The target was a bacterial DUF190 domain-containing protein.

Target sequence: MQRYLGIRKELKIYISNEDTVDGKPLFEALLTLAKEKGIAGATVLKAVAGMGAHSEIHSFNVWVLKQKVPLIITMIDTEENIKVFLDAAGDMIEEGLVTISDTEVLHYHHPKFGKA

Starting minibinder: GPPPTFEEVMREVLKLFLEDPDILAVKFDFNTGIDPDINDIISYERKGKIYIFYFKKDGVLIKVS

Structure prediction before any mutation:
């Protein structure tokens, strides 16, 4: 628990499910890299604000045609670990938005992981 | 057969995530140095030492298995 409490960095990567790197889906490559570089975990979200406006306009037409799914990949870890990840990622994210912010982790509770 | 690789698990999970409009988020827990005994936690999926949690749009964690 103490490992993850307190001020950490929150990394957010804004991409789409159709973005690629070296012919492979970008979100898969980023998750694989995060695991390889020792990031504690990652959450993938569908971007609701963009999909809300997009879904309203396309509810009659575009759901039939399939559309890009805007994704946010978030990682919360120490500044050192986030830097290792970003250094390894290099320029893999050509057209996405990448943001970093301070966050205070107040609880990190997983009944089974808490015993480590 | 051999245990699935992370890439195989990830690909299957992300396919379900993208195909199901009711799944809003997926969390991958990469804390692979821990081998927890999970009996009564919220919905999850274990592939070796990788734990995957699914979040539905009503805020309910759903185990997908």
């Amino acid at each position: 628990m103490q490992r993850y409490l307190g001020i950490r960095k929150e990394l957010k990567i804004y991409i789409s499910n159709e973005d690629t790197v070296d012919g492979k889906p970008l979100f898969e490559a980023l998750l694989t890299l995060a695991k390889e570089k020792g990031i504690a975990g990652a959450t993938v979200l569908k971007a609701v604000a963009g999909m809300g406006a997009h879904s309203e306009i396309h509810s009659f037409n575009v759901w039939v045609l399939k559309q890009k799914v805007p994704l946010i990949i978030t990682m919360i870890d120490t500044e050192e670990n986030i830097k290792v990840f970003l250094d390894a990622a290099g320029d893999m994210i050509e057209e996405g938005l990448v943001t970093i912010s301070d966050t205070e982790v107040l609880h990190y509770h997983h009944p089974k992981f808490g015993k480590a | 057969g051999p245990p699935p690789t992370f890439e195989e698990v990830m690909r299957e999970v992300l396919k379900l995530f993208l195909e199901d409009p009711d799944i809003l988020a997926v969390k991958f827990d990469f804390n692979t140095g821990i081998d927890p005994d999970i009996n009564d936690i919220i919905s999850y999926e274990r592939k070796g030492k990788i734990y995957i949690f699914y979040f539905k749009k009503d805020g309910v964690l759903i185990k997908v298995s």

All structures and effects described here were computed, and none was measured experimentally.

In the first round, binding was evaluated for V to W at binder position 26 with K to L at 27, which was predicted to hurt it badly. On the binder's first strand, V26 had formed a backbone hydrogen bond with target V44, while K27 only grazed target A42 and T43. The mutant could not be placed reliably on the target. A tryptophan may have been too bulky to let the strands pair, though neither mutation was tried alone.

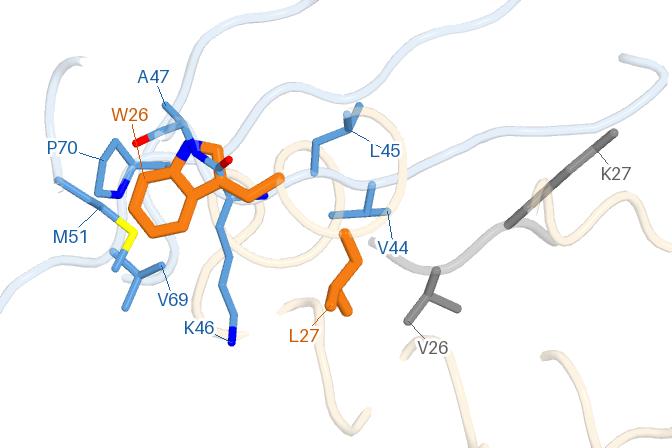
V to W at 26 and K to L at 27, laid onto the earlier pose, with old side chains gray, new ones orange and target residues including V44, L45 and K46 blue. Each close-up shows one of several predicted models, with close polar atoms joined by dashes; the text follows the consensus of the predictions, so the two can differ.

What happened to predicted binding with L to D at position 24 and K to I at 27 was that it stayed put. Binder residue 24 kept its backbone hydrogen bond to target K46, a bond that does not involve the side chain. The new isoleucine rested against target T43 without a net benefit, so the starting design remained the incumbent.

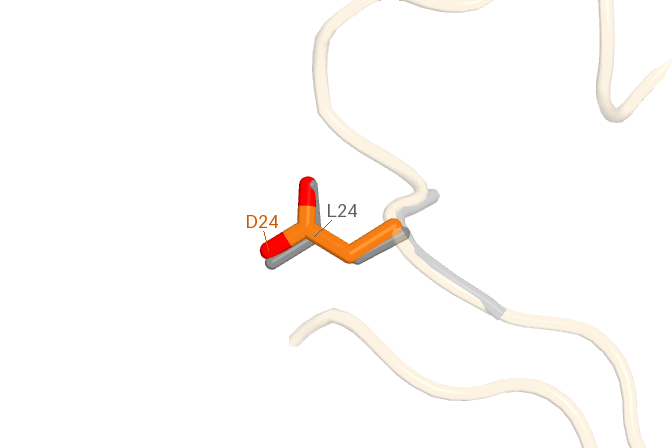
L to D at position 24, with no target residue near enough to draw.

Round three paired D to N at position 37 with L to E at 61, and predicted affinity came back flat. Neither binder position made a lasting contact with the target before or after, which fit the lack of effect. Neither mutation was kept.

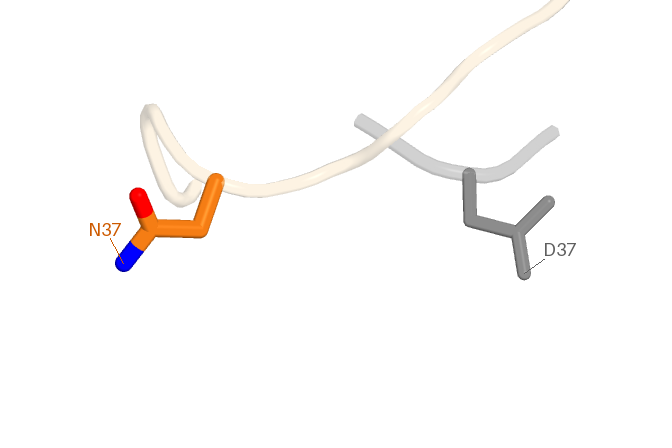
D to N at position 37, with the old binder laid onto the new pose and no target residue in range.

Binding was next evaluated for L to P at position 14 with F to K at 17, which hurt it severely in the prediction. Both sat in the binder's first helix, L14 against target F27 and L31, and F17 against target V44, L45, K46 and L71. No dependable complex emerged, and the pair was dropped. Proline disrupts helices and lysine brings charge to a largely oily patch, so either could have been responsible.

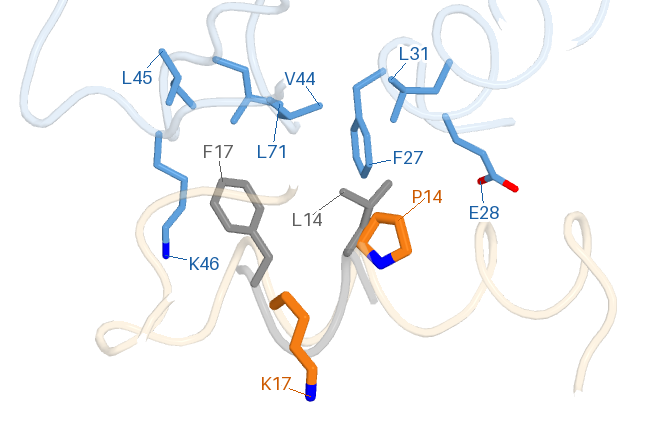
L to P at 14 and F to K at 17, near target F27, L31, V44 and L71.

With F to K at position 6 and F to W at 28, predicted binding went far down. Binder F6 had leaned on target T32 and K35, while binder F28 touched target L31 and paired its backbone with target A42. The variant had no trustworthy placement and was discarded. A lysine near target K35 might have been repelled, or the larger ring might have crowded the strand.

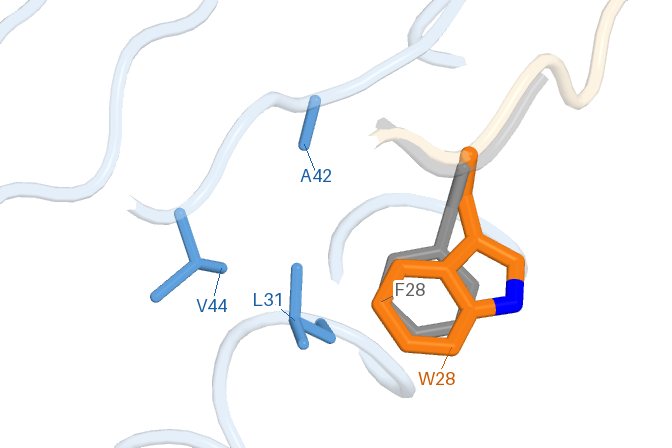
F to W at position 28, with target L31, A42 and V44.

For D to E at position 29 with N to D at 31, the affinity prediction came back higher. Binder D29 had only brushed target A40, G41, Y108 and H110, whereas E29, one carbon longer, hydrogen bonded to target Y108. Binder residue 31 lost its backbone bond to target A40, and binder S43 gained contact with target F113. The extra reach was a plausible explanation, though it was not isolated. This double mutant became the incumbent.

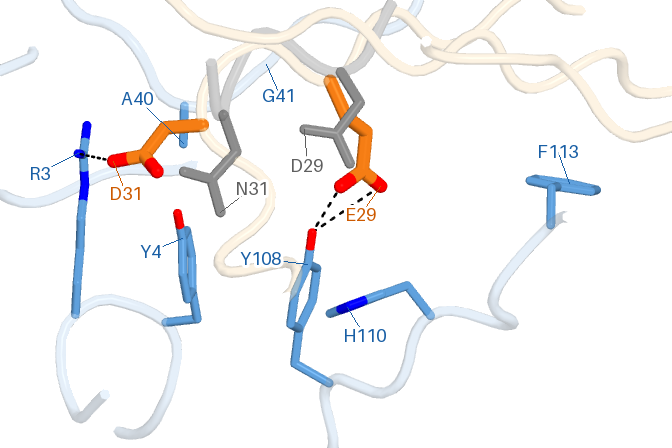
D to E at 29 and N to D at 31, with target A40, G41, Y108 and H110 among the neighbors.

Round seven evaluated A to S at position 25, which hurt modelled binding. Both side chains lay against target L45, and elsewhere binder S43 lost target F113. A hydroxyl may have been a poorer neighbor for leucine, but the local contacts did not clearly explain the drop. Alanine stayed.

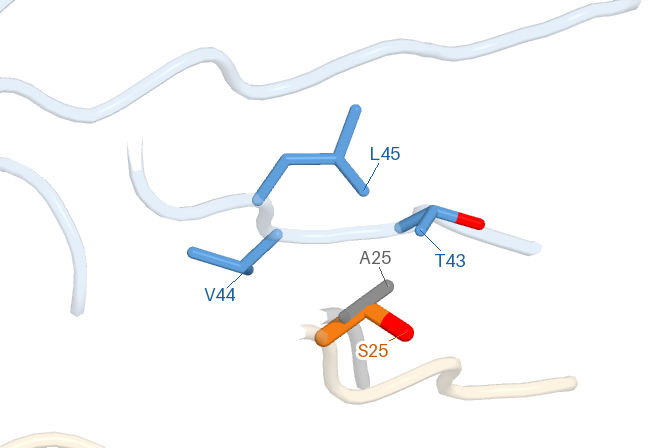
A to S at position 25, beside target T43, V44 and L45.

What happened with F to L at position 6 was that predicted binding fell sharply. In the incumbent, binder F6 covered L31, T32 and K35 on a target helix, and with leucine there was no convincing bound arrangement. Since leucine is also hydrophobic, the site seemed to need the ring's size or flat face, consistent with the earlier variant carrying lysine there. F6 was retained.

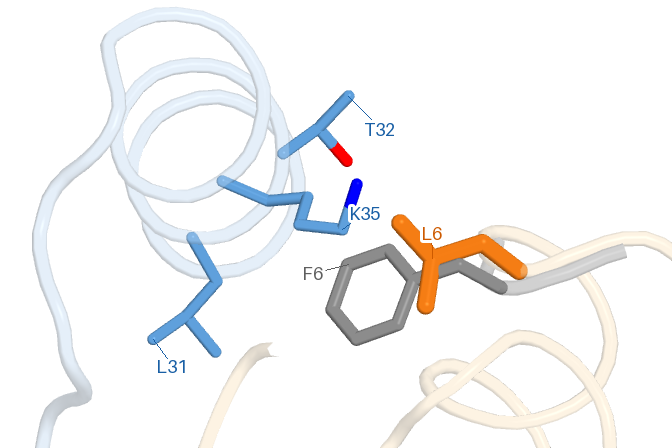
F to L at position 6, facing target L31, T32 and K35.

L to Q at position 18 returned a lower predicted affinity. Binder L18 had nestled among target N17, F27 and V69. Glutamine kept target V69 but turned to hydrogen bond with the backbone of target L65 and Q67. The binder shifted, its L14 losing target L31 and its F17 losing target L45. The new polar bonds apparently did not repay the disturbed packing, and the mutation was left behind.

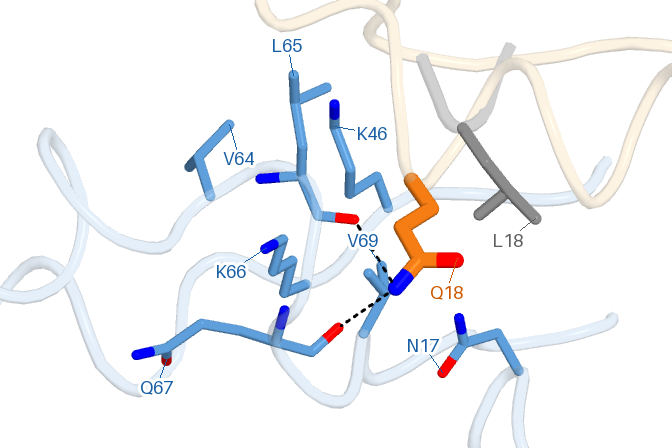
L to Q at position 18, with target N17, L65, Q67 and V69 among those shown.

Binding was then evaluated for F to Q at position 17, which was predicted to weaken it. The binder's backbone bond to target K46 survived, and glutamine added a hydrogen bond to the backbone of target V44. However, the ring's packing against target V44, L45 and L71 disappeared. As at position 18, trading hydrophobic contact for a polar bond looked like a poor exchange, so the incumbent stood.

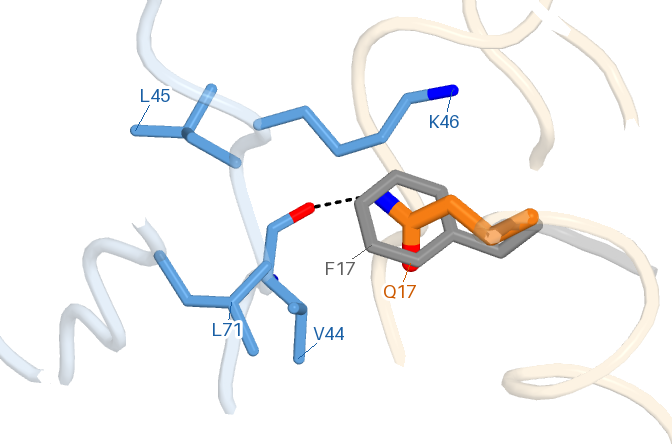
F to Q at position 17, surrounded by target V44, L45, K46 and L71.

With F to T at position 28, computed binding went down steeply. The ring of binder F28 had reached target L31, and the threonine variant could not be positioned with any certainty. Threonine generally suits strands, so the likelier problem was lost hydrophobic bulk. Together with the earlier tryptophan variant, this suggested a site sized for phenylalanine, which was kept.

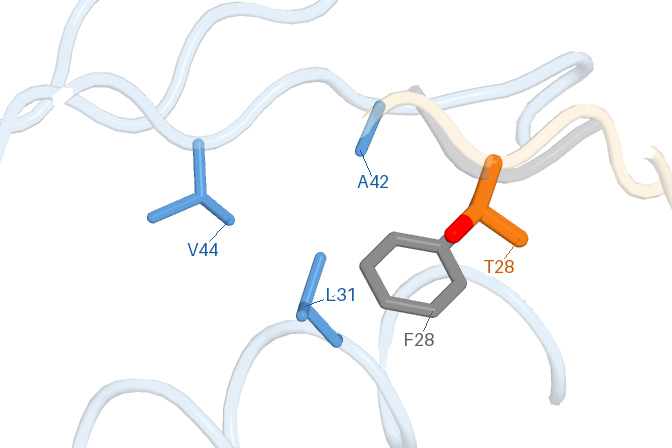
F to T at position 28, next to target L31, A42 and V44.

For K to Y at position 56, predicted affinity came back much higher. Binder K56, on the third strand, had scarcely met target K35, and the tyrosine made no persistent target contact. The gains were elsewhere: binder F28 settled against target A42 and V44, and binder D40 formed a salt bridge with target K35. Meanwhile binder E7, M10 and S43 lost their respective contacts with target T32, E28 and F113. The effect seemed indirect, perhaps from removing a positive charge near target K35 or adjusting the binder's own packing. This became the incumbent.

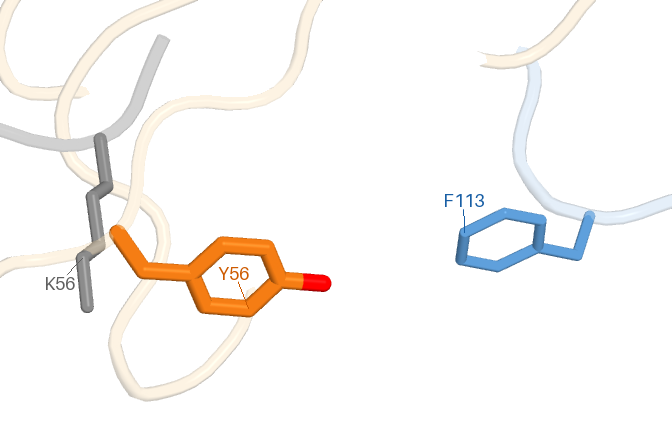
K to Y at position 56, with the old binder laid onto the new pose and target F113 drawn.

Round thirteen evaluated L to F at position 18 with Y to F at 56, which hurt predicted binding. Binder F18 still met target N17 and F27 but exchanged target V69 for L71, while residue 56 stayed out of steady contact. Either a poorer fit at 18 or the missing hydroxyl at 56 could have mattered. Neither mutation was carried forward.

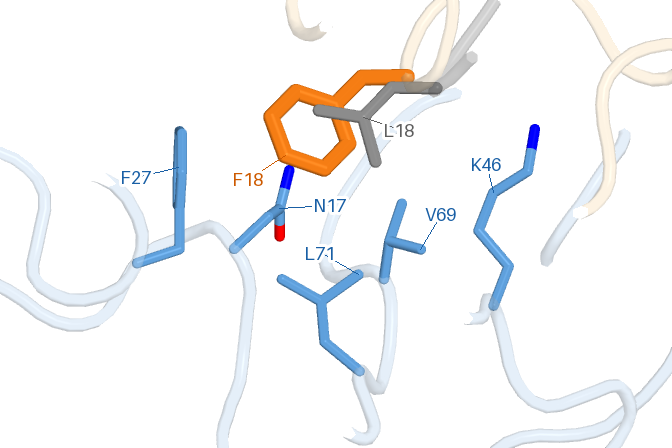
L to F at position 18, among target N17, F27, V69 and L71.

What happened to expected binding with D to E at position 31 and I to L at 52 was that it hardly moved. Binder residue 31 lost a backbone hydrogen bond to target R3, and residue 52 lost a glancing touch on target P111. Both swaps were conservative, and those contacts apparently counted for little. The incumbent was unchanged.

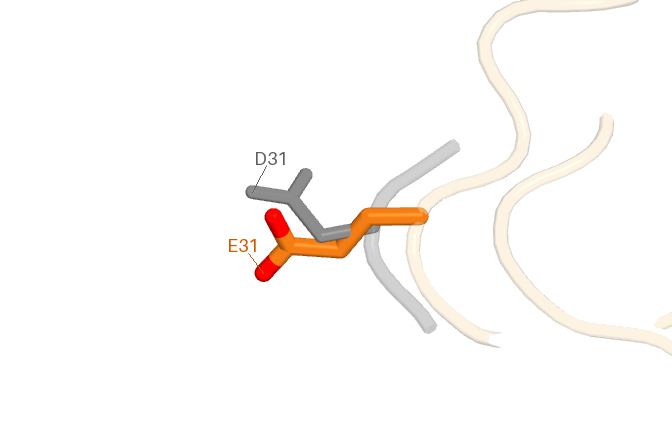
D to E at position 31, with no target residue close enough to show.

F to I at position 30 with L to V at 61 registered a large drop in predicted affinity. From its loop, binder F30 had spread over target A34, K35, A40 and G41. Isoleucine preserved the backbone bond to target A40 but packed only against K35, and the shorter binder V61 no longer reached target F113. Both losses of coverage may have contributed, and the pair was rejected.

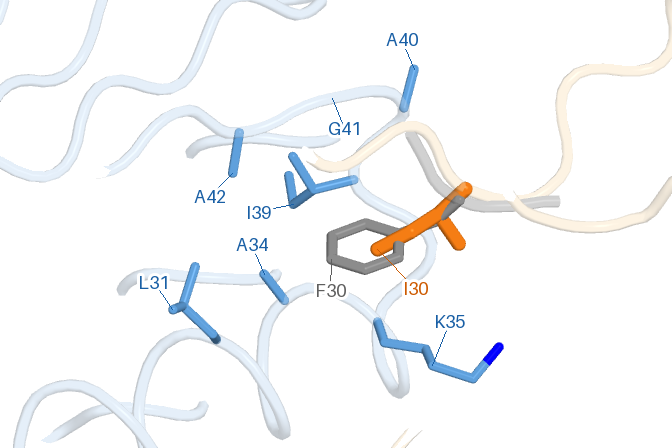
F to I at position 30, near target A34, K35, A40 and G41.

Binding was evaluated for A to E at position 25 with E to Y at 29, which neither helped nor hurt in the prediction. Binder E25 kept target L45 and added T43, so polarity alone seemed unlikely to explain the earlier serine result. Binder Y29 replaced hydrogen bonds to target Y108 and H110 with packing against H110 and P111. Gains and losses may have cancelled, and the incumbent stayed.

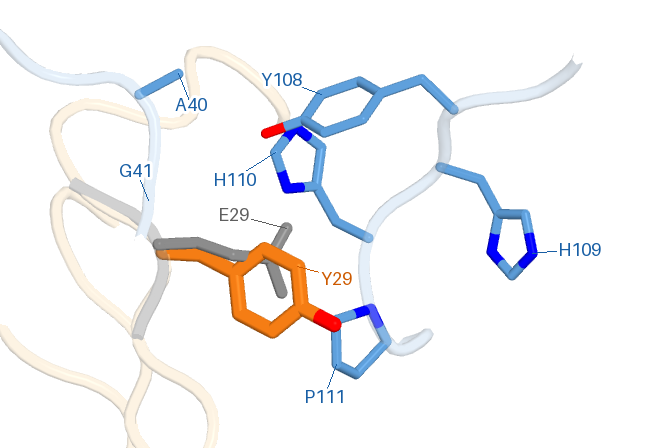
E to Y at position 29, alongside target Y108, H110 and P111.

With E to L at position 29 and F to H at 30, predicted binding went down. Binder L29 touched target P111 but could not make the glutamate's hydrogen bonds. Binder H30 held target K35 and A40 while losing A34 and G41, and binder M10 came away from target L31. The smaller, more polar ring probably covered the site less well, though both mutations could have shared the blame. Neither was kept.

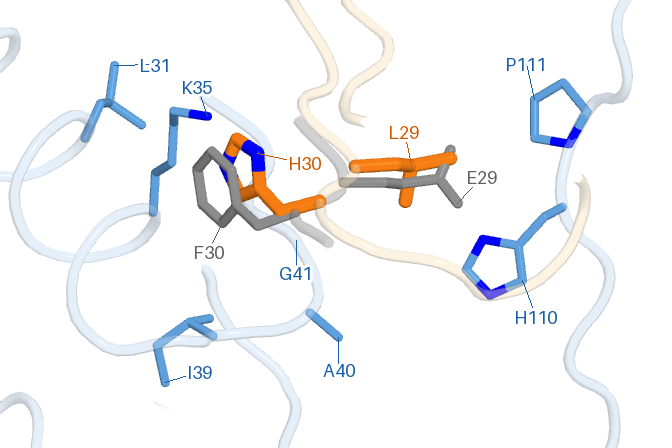
E to L at 29 and F to H at 30, with target K35, A40, H110 and P111 nearby.

For F to M at position 17 with I to E at 34, the affinity prediction came back up. Binder M17 kept its packing against target V44 and K46 and its backbone bond to K46, but gave up L45 and L71. Binder residue 34 left target H110 for a salt bridge with target R3. In addition, binder T32 hydrogen bonded to target R3, binder D37 formed a salt bridge with target K112, and binder L14 reached target V44. Methionine may have preserved enough hydrophobic contact while the charge pairs added to it, but their shares could not be separated. Both were kept.

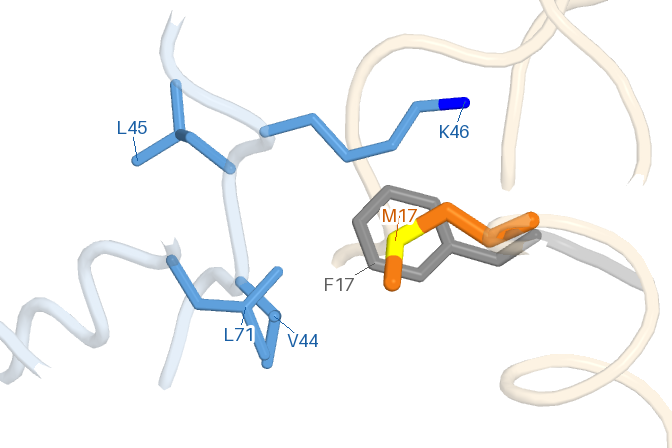
F to M at position 17, with target V44, L45, K46 and L71.

That design was the best overall, with a confidently modelled interface and far better predicted binding than the start. It carried F to M at 17, D to E at 29, N to D at 31, I to E at 34 and K to Y at 56.

Final sequence: GPPPTFEEVMREVLKLMLEDPDILAVKFEFDTGEDPDINDIISYERKGKIYIFYFYKDGVLIKVS

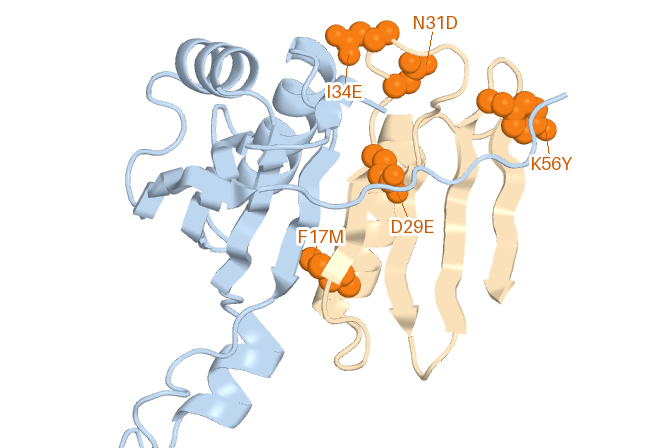
The whole final complex, with the target pale blue, the binder pale orange and side chains that differ from the start as orange spheres.

Overall, the predictions favored a binder whose backbone at 24, 26, 28 and 30 paired with target K46, V44, A42 and A40, while helix residues M10, L14 and L18 covered the hydrophobic patch around target F27 and L31. They favored phenylalanine at binder positions 6 and 28, and probably at 30, where the evidence came from paired mutations. Binder position 17 did best with a hydrophobic side chain, methionine or phenylalanine, 18 with leucine, and 56 with tyrosine, apparently for indirect reasons.

Around that core, the best model had polar partners: binder E29 for target Y108, binder R11 for target E28, and acidic binder residues 34, 37 and 40 for target R3, K112 and K35. The predictions argued against shrinking the key rings, putting glutamine at 17 or 18, or putting serine at 25. Less certainly, because they were only tried in pairs, they also disfavored proline or lysine on the helix's hydrophobic face and tryptophan in the pairing strand.